Student: What is the target, and where does the binder sit?

Tutor: It is an LRAT domain-containing protein from Alteromonadaceae. A 65-residue, three-helix minibinder covers its largely hydrophobic N-terminal helix and nearby strands and loops. All structures and binding effects here are computed from models, not measured.

Student: The target sequence is: MPAPLLWFGAACLGLYASNRANDAYLKSTNTVRTLPGDSSKRITPRNGAIVTCGIYGVLDHTGVWVNGNIYELSGKGLIRSVSPERFLHNRTGKKIYVACDEHYMPLAADDVSQRCIDNLFQLRDYHLINNNCHQFVAEMLTGERTKITSFSDLNEALSSLFLTSINWHEAKVDFR

The starting binder is: QAVTEEDLDEVMSAIKETFKDDDDDDARDVFVLILAQALVVNGLSPLSPEEIQELYEAFKEELNQ

Predicted structure:
């Protein structure tokens, strides 16, 4: 068995490469037209909009924008509301991206904000296959629990729900 | 090749910065997320919480050398 640091570095590099392949696939199918990092256009999020930040370029962490905060499933399984600054804490991404249509308008569903508020502080068993940050976001969007495991799955769900290609633009955020 | 030397340097620098403090629970969560995703992508069995903690402690010890 390789040393833990070497193993972890190899895992990060493998996930980095896998994510680049997944990004290319999403673009080739027109599921995503603008990936996080492709654009410097700054867009003000709306309540119920979907936001993301990067972790080393190997994972994406997602949440729902509500009233200037972000609702998320934490790594310990708590549904919580955090500031944009906390959402970026210990993530290598310095920017938050918001999912938009081709007209620079944040994609949001009518009852997403209320579902986030209704689920605040619920404790879920965090599980990469059965319950994870992307599944939380998809559940808030649709009202149904879904079995998704990746940012790619989430983008496909968003594109299908809103019947559009997804465009990730920089969120215009006041950190305070 | 899909990964450049610049990409590797960037990832390793981020790892060192993220894990510099010994008792940062948010950093441990990042370790757990990346480890678990790597197991899933490679079709490997999940690890027990004890196995994960042992790997994390060994990882941190090696990083500080």

Replacements are in the binder, and the partners named are in the target. Isoleucine 15 touches Phe8 and Tyr56, and leucine 63 touches Leu5. Does changing isoleucine 15 to valine and leucine 63 to glutamate hurt binding?

Tutor: Yes, it hurts predicted binding. No reliable pose emerges, and either replacement might cost hydrophobic contact.

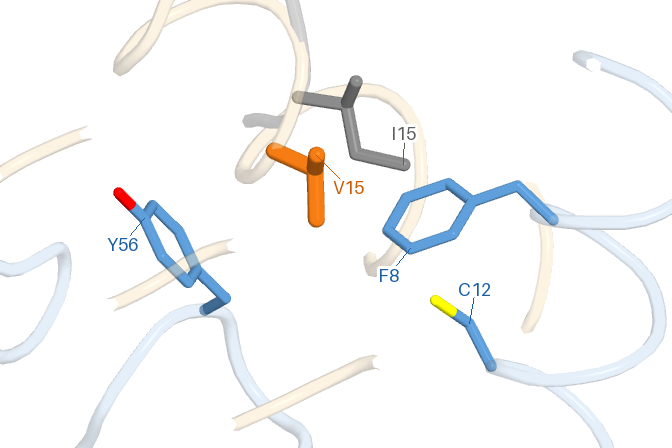
Isoleucine 15 to valine, with the old side chain gray, the new orange, and target Phe8, Cys12 and Tyr56 blue. Throughout, dashed lines are the polar contacts of just the one model drawn; the description keeps to bonds found in a majority of the models.

Student: Aspartate 29 rests against Gly75. Would aspartate 29 to tryptophan change binding?

Tutor: Yes, predicted binding is far weaker, with no dependable pose. The large ring probably cannot fit beside that loop.

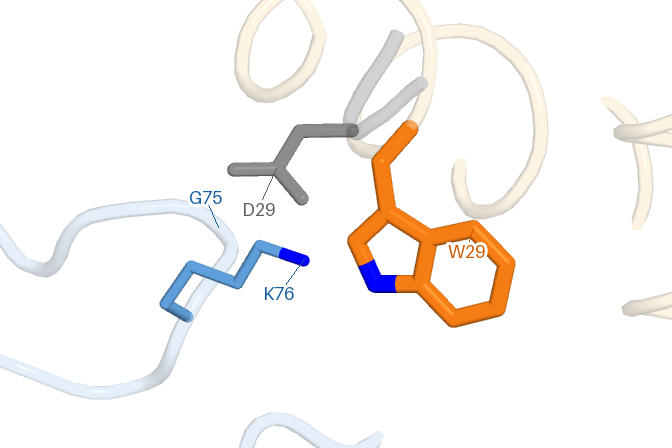
Aspartate 29 to tryptophan, near target Gly75 and Lys76.

Student: Glutamine 37 contacts Leu15 and Leu59. Is the glutamine 37 to methionine variant going to bind worse?

Tutor: Yes, far worse in the prediction. Its placement is uncertain, but the polar amide may matter despite those hydrophobic neighbours.

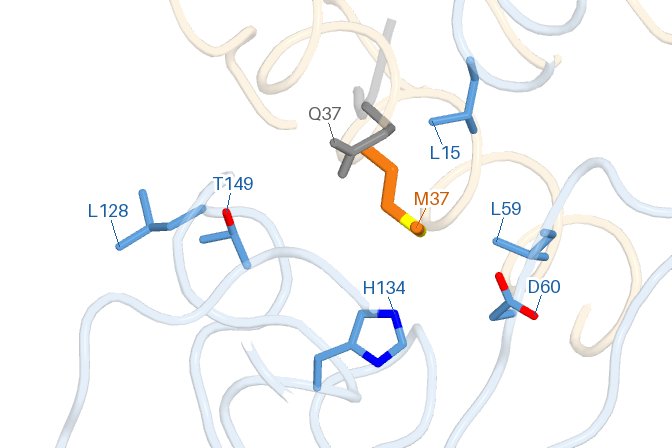
Glutamine 37 to methionine, near target Leu15, Leu59 and Thr149.

Student: Aspartate 26 pairs with Arg86 and touches His89, while phenylalanine 59 meets Pro4, Phe8 and, like leucine 63, Leu5. Any penalty from aspartate 26 to glutamate, phenylalanine 59 to tryptophan and leucine 63 to glutamine?

Tutor: Yes, a large predicted penalty. No convincing complex forms, and the blame cannot be divided.

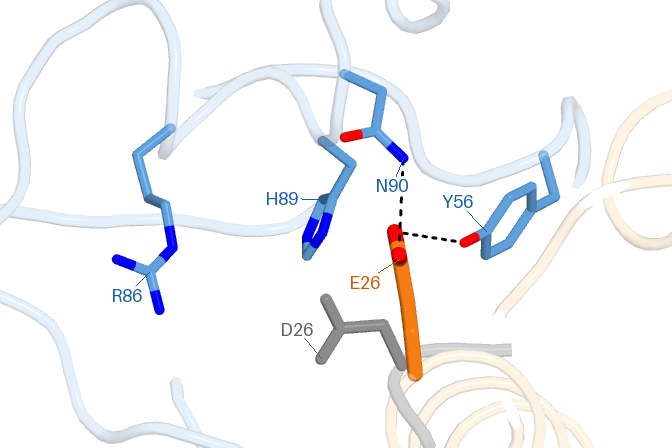
Aspartate 26 to glutamate, near target Arg86 and His89.

Student: Does the leucine 63 to phenylalanine variant, altering only that Leu5 contact, retain less affinity?

Tutor: Yes, it is expected to retain less. The pose is unresolved, though leucine may simply fit Leu5 better.

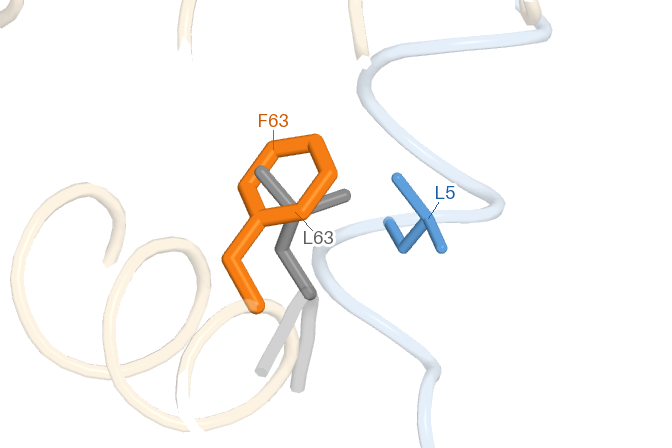
Leucine 63 to phenylalanine, near target Leu5.

Student: Isoleucine 34 touches Phe8, Cys12, Ile55 and Tyr56, alanine 36 meets Leu128, and leucine 55 grazes Pro4. Suppose we have isoleucine 34 to valine, alanine 36 to methionine and leucine 55 to methionine. Is the binder poorer?

Tutor: No, it is modelled as about equally good, so the start remains the current lead. Binder Val34 keeps only Phe8 and Cys12, position 36 keeps Leu128, and position 55 reaches Met1. Gains and losses may cancel.

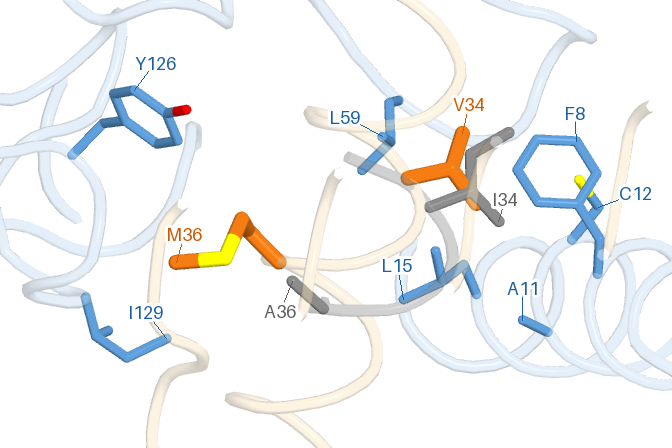
Isoleucine 34 to valine and alanine 36 to methionine, near target Phe8, Cys12 and Ile129.

Student: Aspartate 29 touches Gly75, and leucine 33 only brushes Leu59. Does changing aspartate 29 to glutamate and leucine 33 to methionine hurt?

Tutor: No, it helps predicted binding, and this becomes the current lead. Binder Glu29 adds Ser74, a hydrogen bond to the Gly75 backbone and a salt bridge with Arg80. Binder Met33 lies against Leu59 and His61. Longer, flexible chains probably reach further, though neither earns the credit alone.

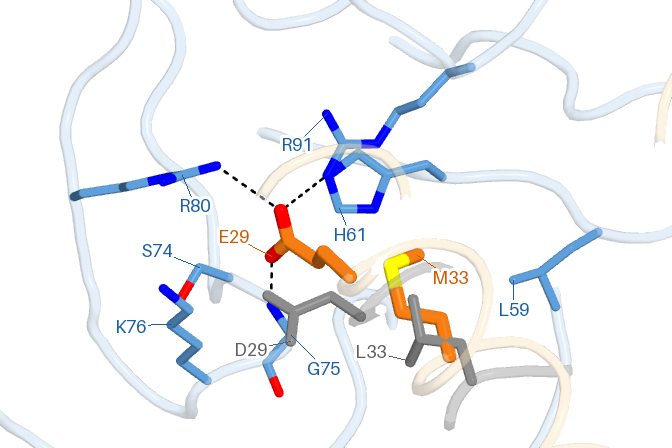
Aspartate 29 to glutamate and leucine 33 to methionine, near target Leu59, His61, Gly75 and Arg80.

Student: Isoleucine 15 now touches Phe8 and Cys12. Would isoleucine 15 to phenylalanine bind any differently?

Tutor: Yes, far more weakly in the model, without a trustworthy pose. The ring likely crowds the target helix.

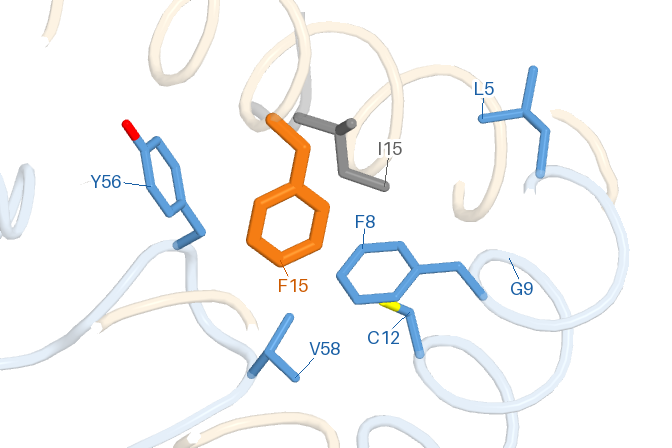
Isoleucine 15 to phenylalanine, near target Phe8, Cys12 and Tyr56.

Student: Valine 11 contacts Leu13 and Tyr16. Is valine 11 to isoleucine going to bind worse?

Tutor: No, about equally by prediction, and it is not kept. Only the Tyr16 contact remains, so the extra carbon apparently buys nothing.

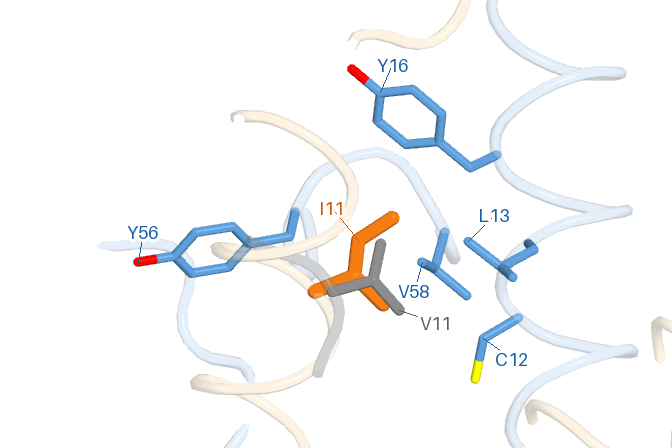
Valine 11 to isoleucine, near target Leu13 and Tyr16.

Student: Alanine 58 sits against Pro4. Any penalty from alanine 58 to methionine?

Tutor: Yes, a computed penalty. The Pro4 contact stays and binder Met12 gains Leu5, but binder Leu63 loses Leu5 and binder Val11 loses Leu13. The bulk may shift the helices.

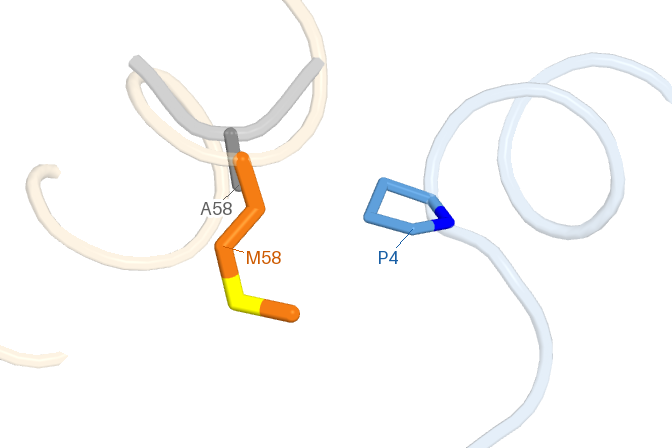
Alanine 58 to methionine, near target Pro4.

Student: Phenylalanine 19 touches Phe8. Glutamate 62 touches Ala3 and Leu5, hydrogen bonding to the latter's backbone. Does phenylalanine 19 to tryptophan with glutamate 62 to leucine retain less affinity?

Tutor: Yes, far less is predicted, and the pose is uncertain. Crowding or the loss of that hydrogen bond could be responsible.

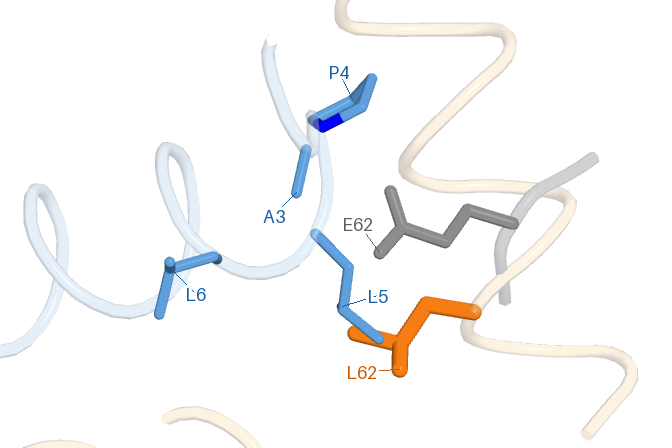
Glutamate 62 to leucine, laid onto the earlier design's pose near target Ala3 and Leu5.

Student: Phenylalanine 59 contacts Pro4, Leu5 and Phe8. Suppose phenylalanine 59 to valine is present. Is the binder poorer?

Tutor: No, it is predicted to be better and becomes the current lead. Valine keeps those partners. Binder Met12 gains Leu5 and binder Glu29 gains Lys76, although binder Phe19 loses Phe8, among other shifts. A smaller side chain may let the helices settle differently.

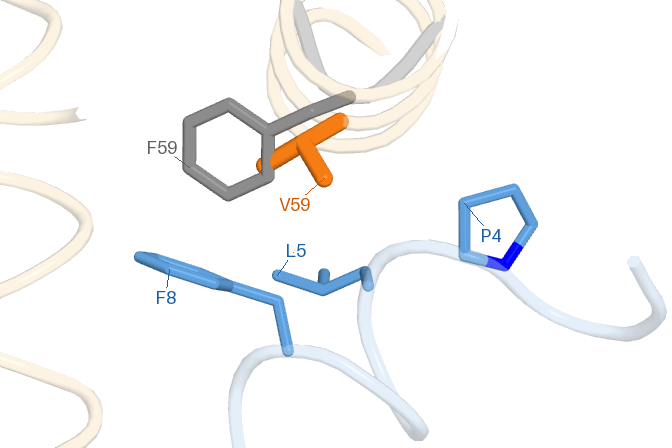
Phenylalanine 59 to valine, near target Pro4, Leu5 and Phe8.

Student: Leucine 55 now touches Met1, Pro4 and Trp7. Does leucine 55 to phenylalanine hurt?

Tutor: Yes, it hurts modelled binding. The ring keeps Pro4 and Trp7 but loses Met1. Hydrogen bonds appear elsewhere, so the contacts do not clearly explain the drop.

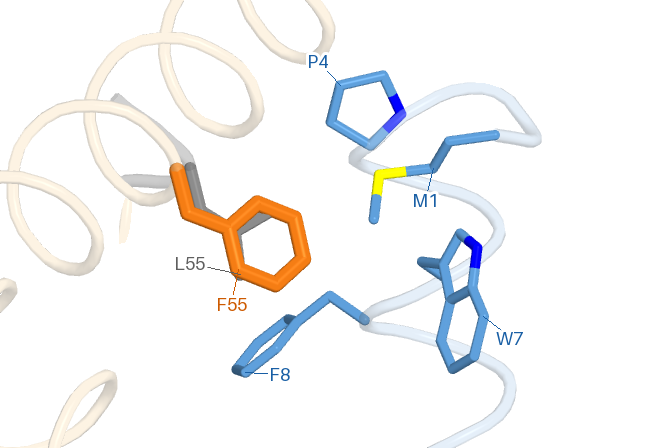
Leucine 55 to phenylalanine, near target Met1, Pro4 and Trp7.

Student: Leucine 8 touches Leu13, isoleucine 34 meets Phe8, Ile55, Val58 and Leu59, and valine 40 skims Thr149. Would leucine 8 to alanine, isoleucine 34 to valine and valine 40 to leucine change binding?

Tutor: Yes, predicted binding is stronger, making this the current lead. Binder Ala8 keeps Leu13, binder Val34 touches Phe8, Ile55 and Tyr56, and binder Leu40 reaches Thr149. Binder Gln37 also gains a hydrogen bond to the Thr149 backbone. A closer fit at that loop may help, but no replacement is isolated.

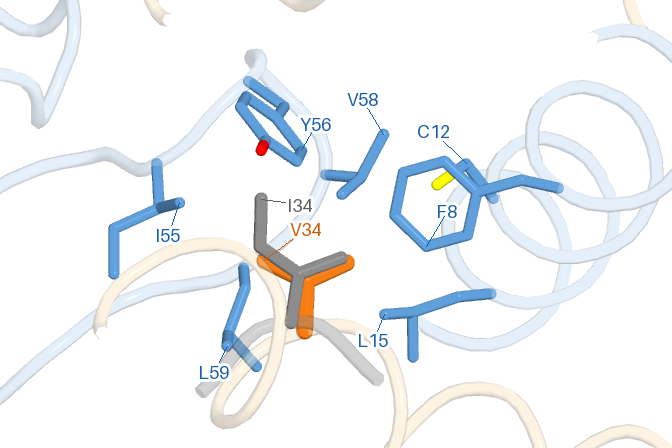
Isoleucine 34 to valine, near target Phe8, Ile55 and Tyr56.

Student: Alanine 14 contacts Tyr56 and Thr92. Is alanine 14 to asparagine going to bind worse?

Tutor: No, about equally in the model, so the current lead stands. Asparagine adds a hydrogen bond to the Tyr56 backbone, perhaps offset by the cost of shedding water.

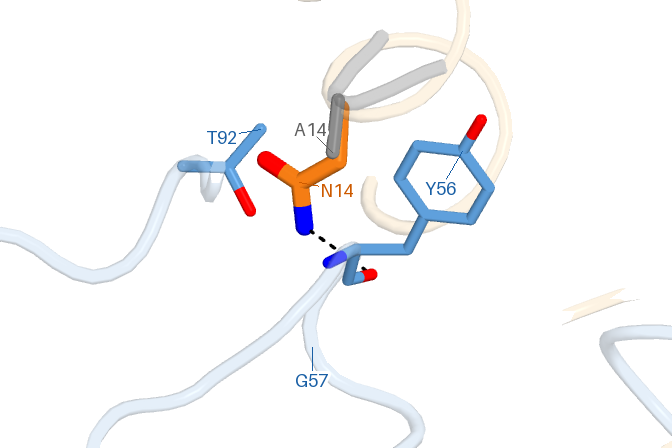
Alanine 14 to asparagine, near target Tyr56 and Thr92.

Student: Alanine 8 touches Leu13, isoleucine 15 meets Phe8, Cys12 and Tyr56, and asparagine 42 hydrogen bonds to the Ala11 backbone. Does combining alanine 8 to isoleucine, isoleucine 15 to phenylalanine and asparagine 42 to lysine leave less affinity?

Tutor: Yes, far less is expected. Binder Phe15 loses Cys12, and binder Lys42 touches Ala11 without the hydrogen bond. The phenylalanine, already damaging alone, is a likely contributor.

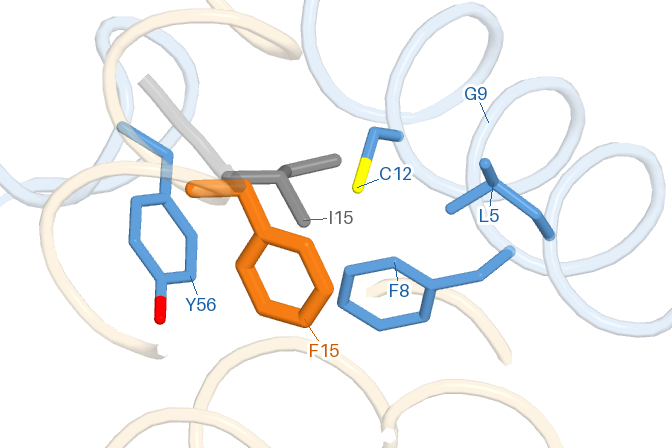
Isoleucine 15 to phenylalanine, near target Phe8, Cys12 and Tyr56.

Student: Valine 30 rests on Tyr56 and Asn90. Any penalty from valine 30 to serine?

Tutor: None; it is a predicted bonus, and this becomes the current lead. Serine touches Ile55 and hydrogen bonds to Arg91 and the Asn90 backbone, while binder Asp24 gains hydrogen bonds to His89 and Asn90. A small hydroxyl side chain seems to suit this polar loop.

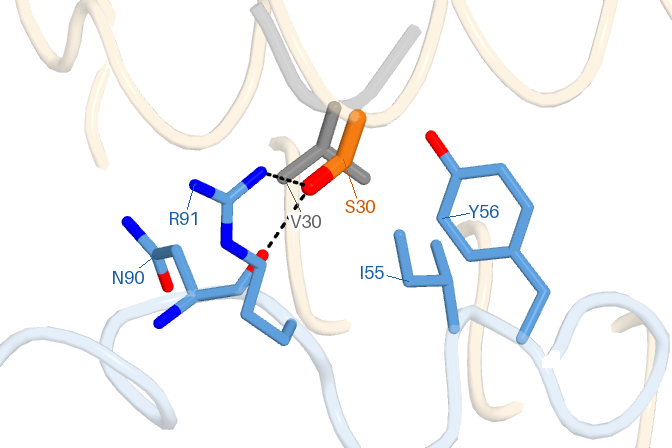
Valine 30 to serine, near target Ile55, Asn90 and Arg91.

Student: Aspartate 7 hydrogen bonds to Tyr16 and pairs with Arg20, while isoleucine 15 still meets Phe8, Cys12 and Tyr56. Suppose we have aspartate 7 to glutamine and isoleucine 15 to phenylalanine. Is the binder poorer?

Tutor: Yes, far poorer by prediction. Binder Gln7 touches Tyr16 but loses both polar links, and binder Phe15 trades Cys12 for Leu5. Lost charge may compound the ring's poor fit.

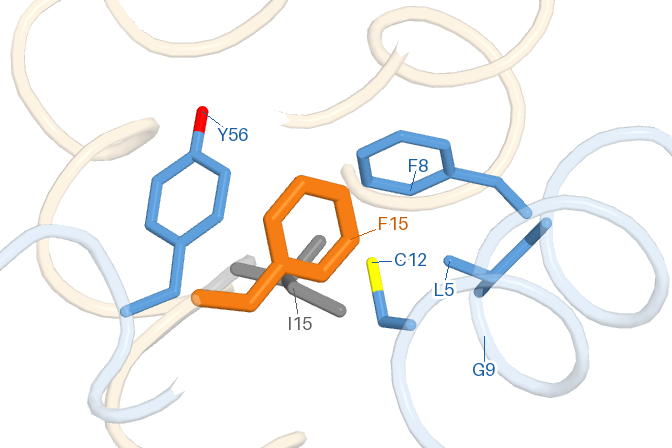
Isoleucine 15 to phenylalanine, near target Leu5, Phe8 and Cys12.

Student: Which design is best overall?

Tutor: The variant that introduces binder Ser30, which also carries Ala8, Glu29, Met33, Val34, Leu40 and Val59. It is predicted to bind far better than the start, with a confidently modelled interface.

Its sequence is: QAVTEEDADEVMSAIKETFKDDDDDDARESFVMVLAQALLVNGLSPLSPEEIQELYEAVKEELNQ

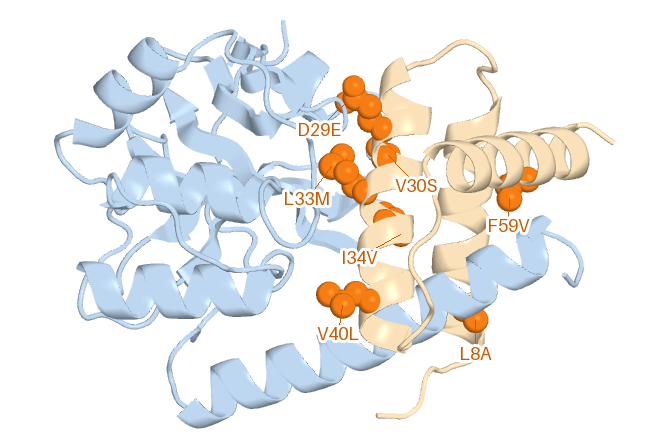
The final complex, with the target pale blue, the binder pale orange and side chains differing from the start as orange spheres.

Student: What does this target want from a binder?

Tutor: The predictions favor modestly sized hydrophobic side chains along the target's N-terminal helix: binder Ile15 and Val34 at Phe8 and nearby Tyr56, and binder Ala58, Val59 and Leu63 around Pro4 and Leu5. Binder Met33 and Leu40 extend the packing to His61 and Leu128.

Around that core, they favor polar partners: binder Asp7, Asp26 and Glu29 facing target arginines, binder Ser30 at Asn90 and Arg91, and binder Gln37, Asn42 and Glu62 hydrogen bonding to the target backbone.

They disfavor aromatic rings at binder positions 15, 29, 55 and 63, and methionine at 37 or 58. An added hydrogen bond does not guarantee a predicted gain, as position 14 shows.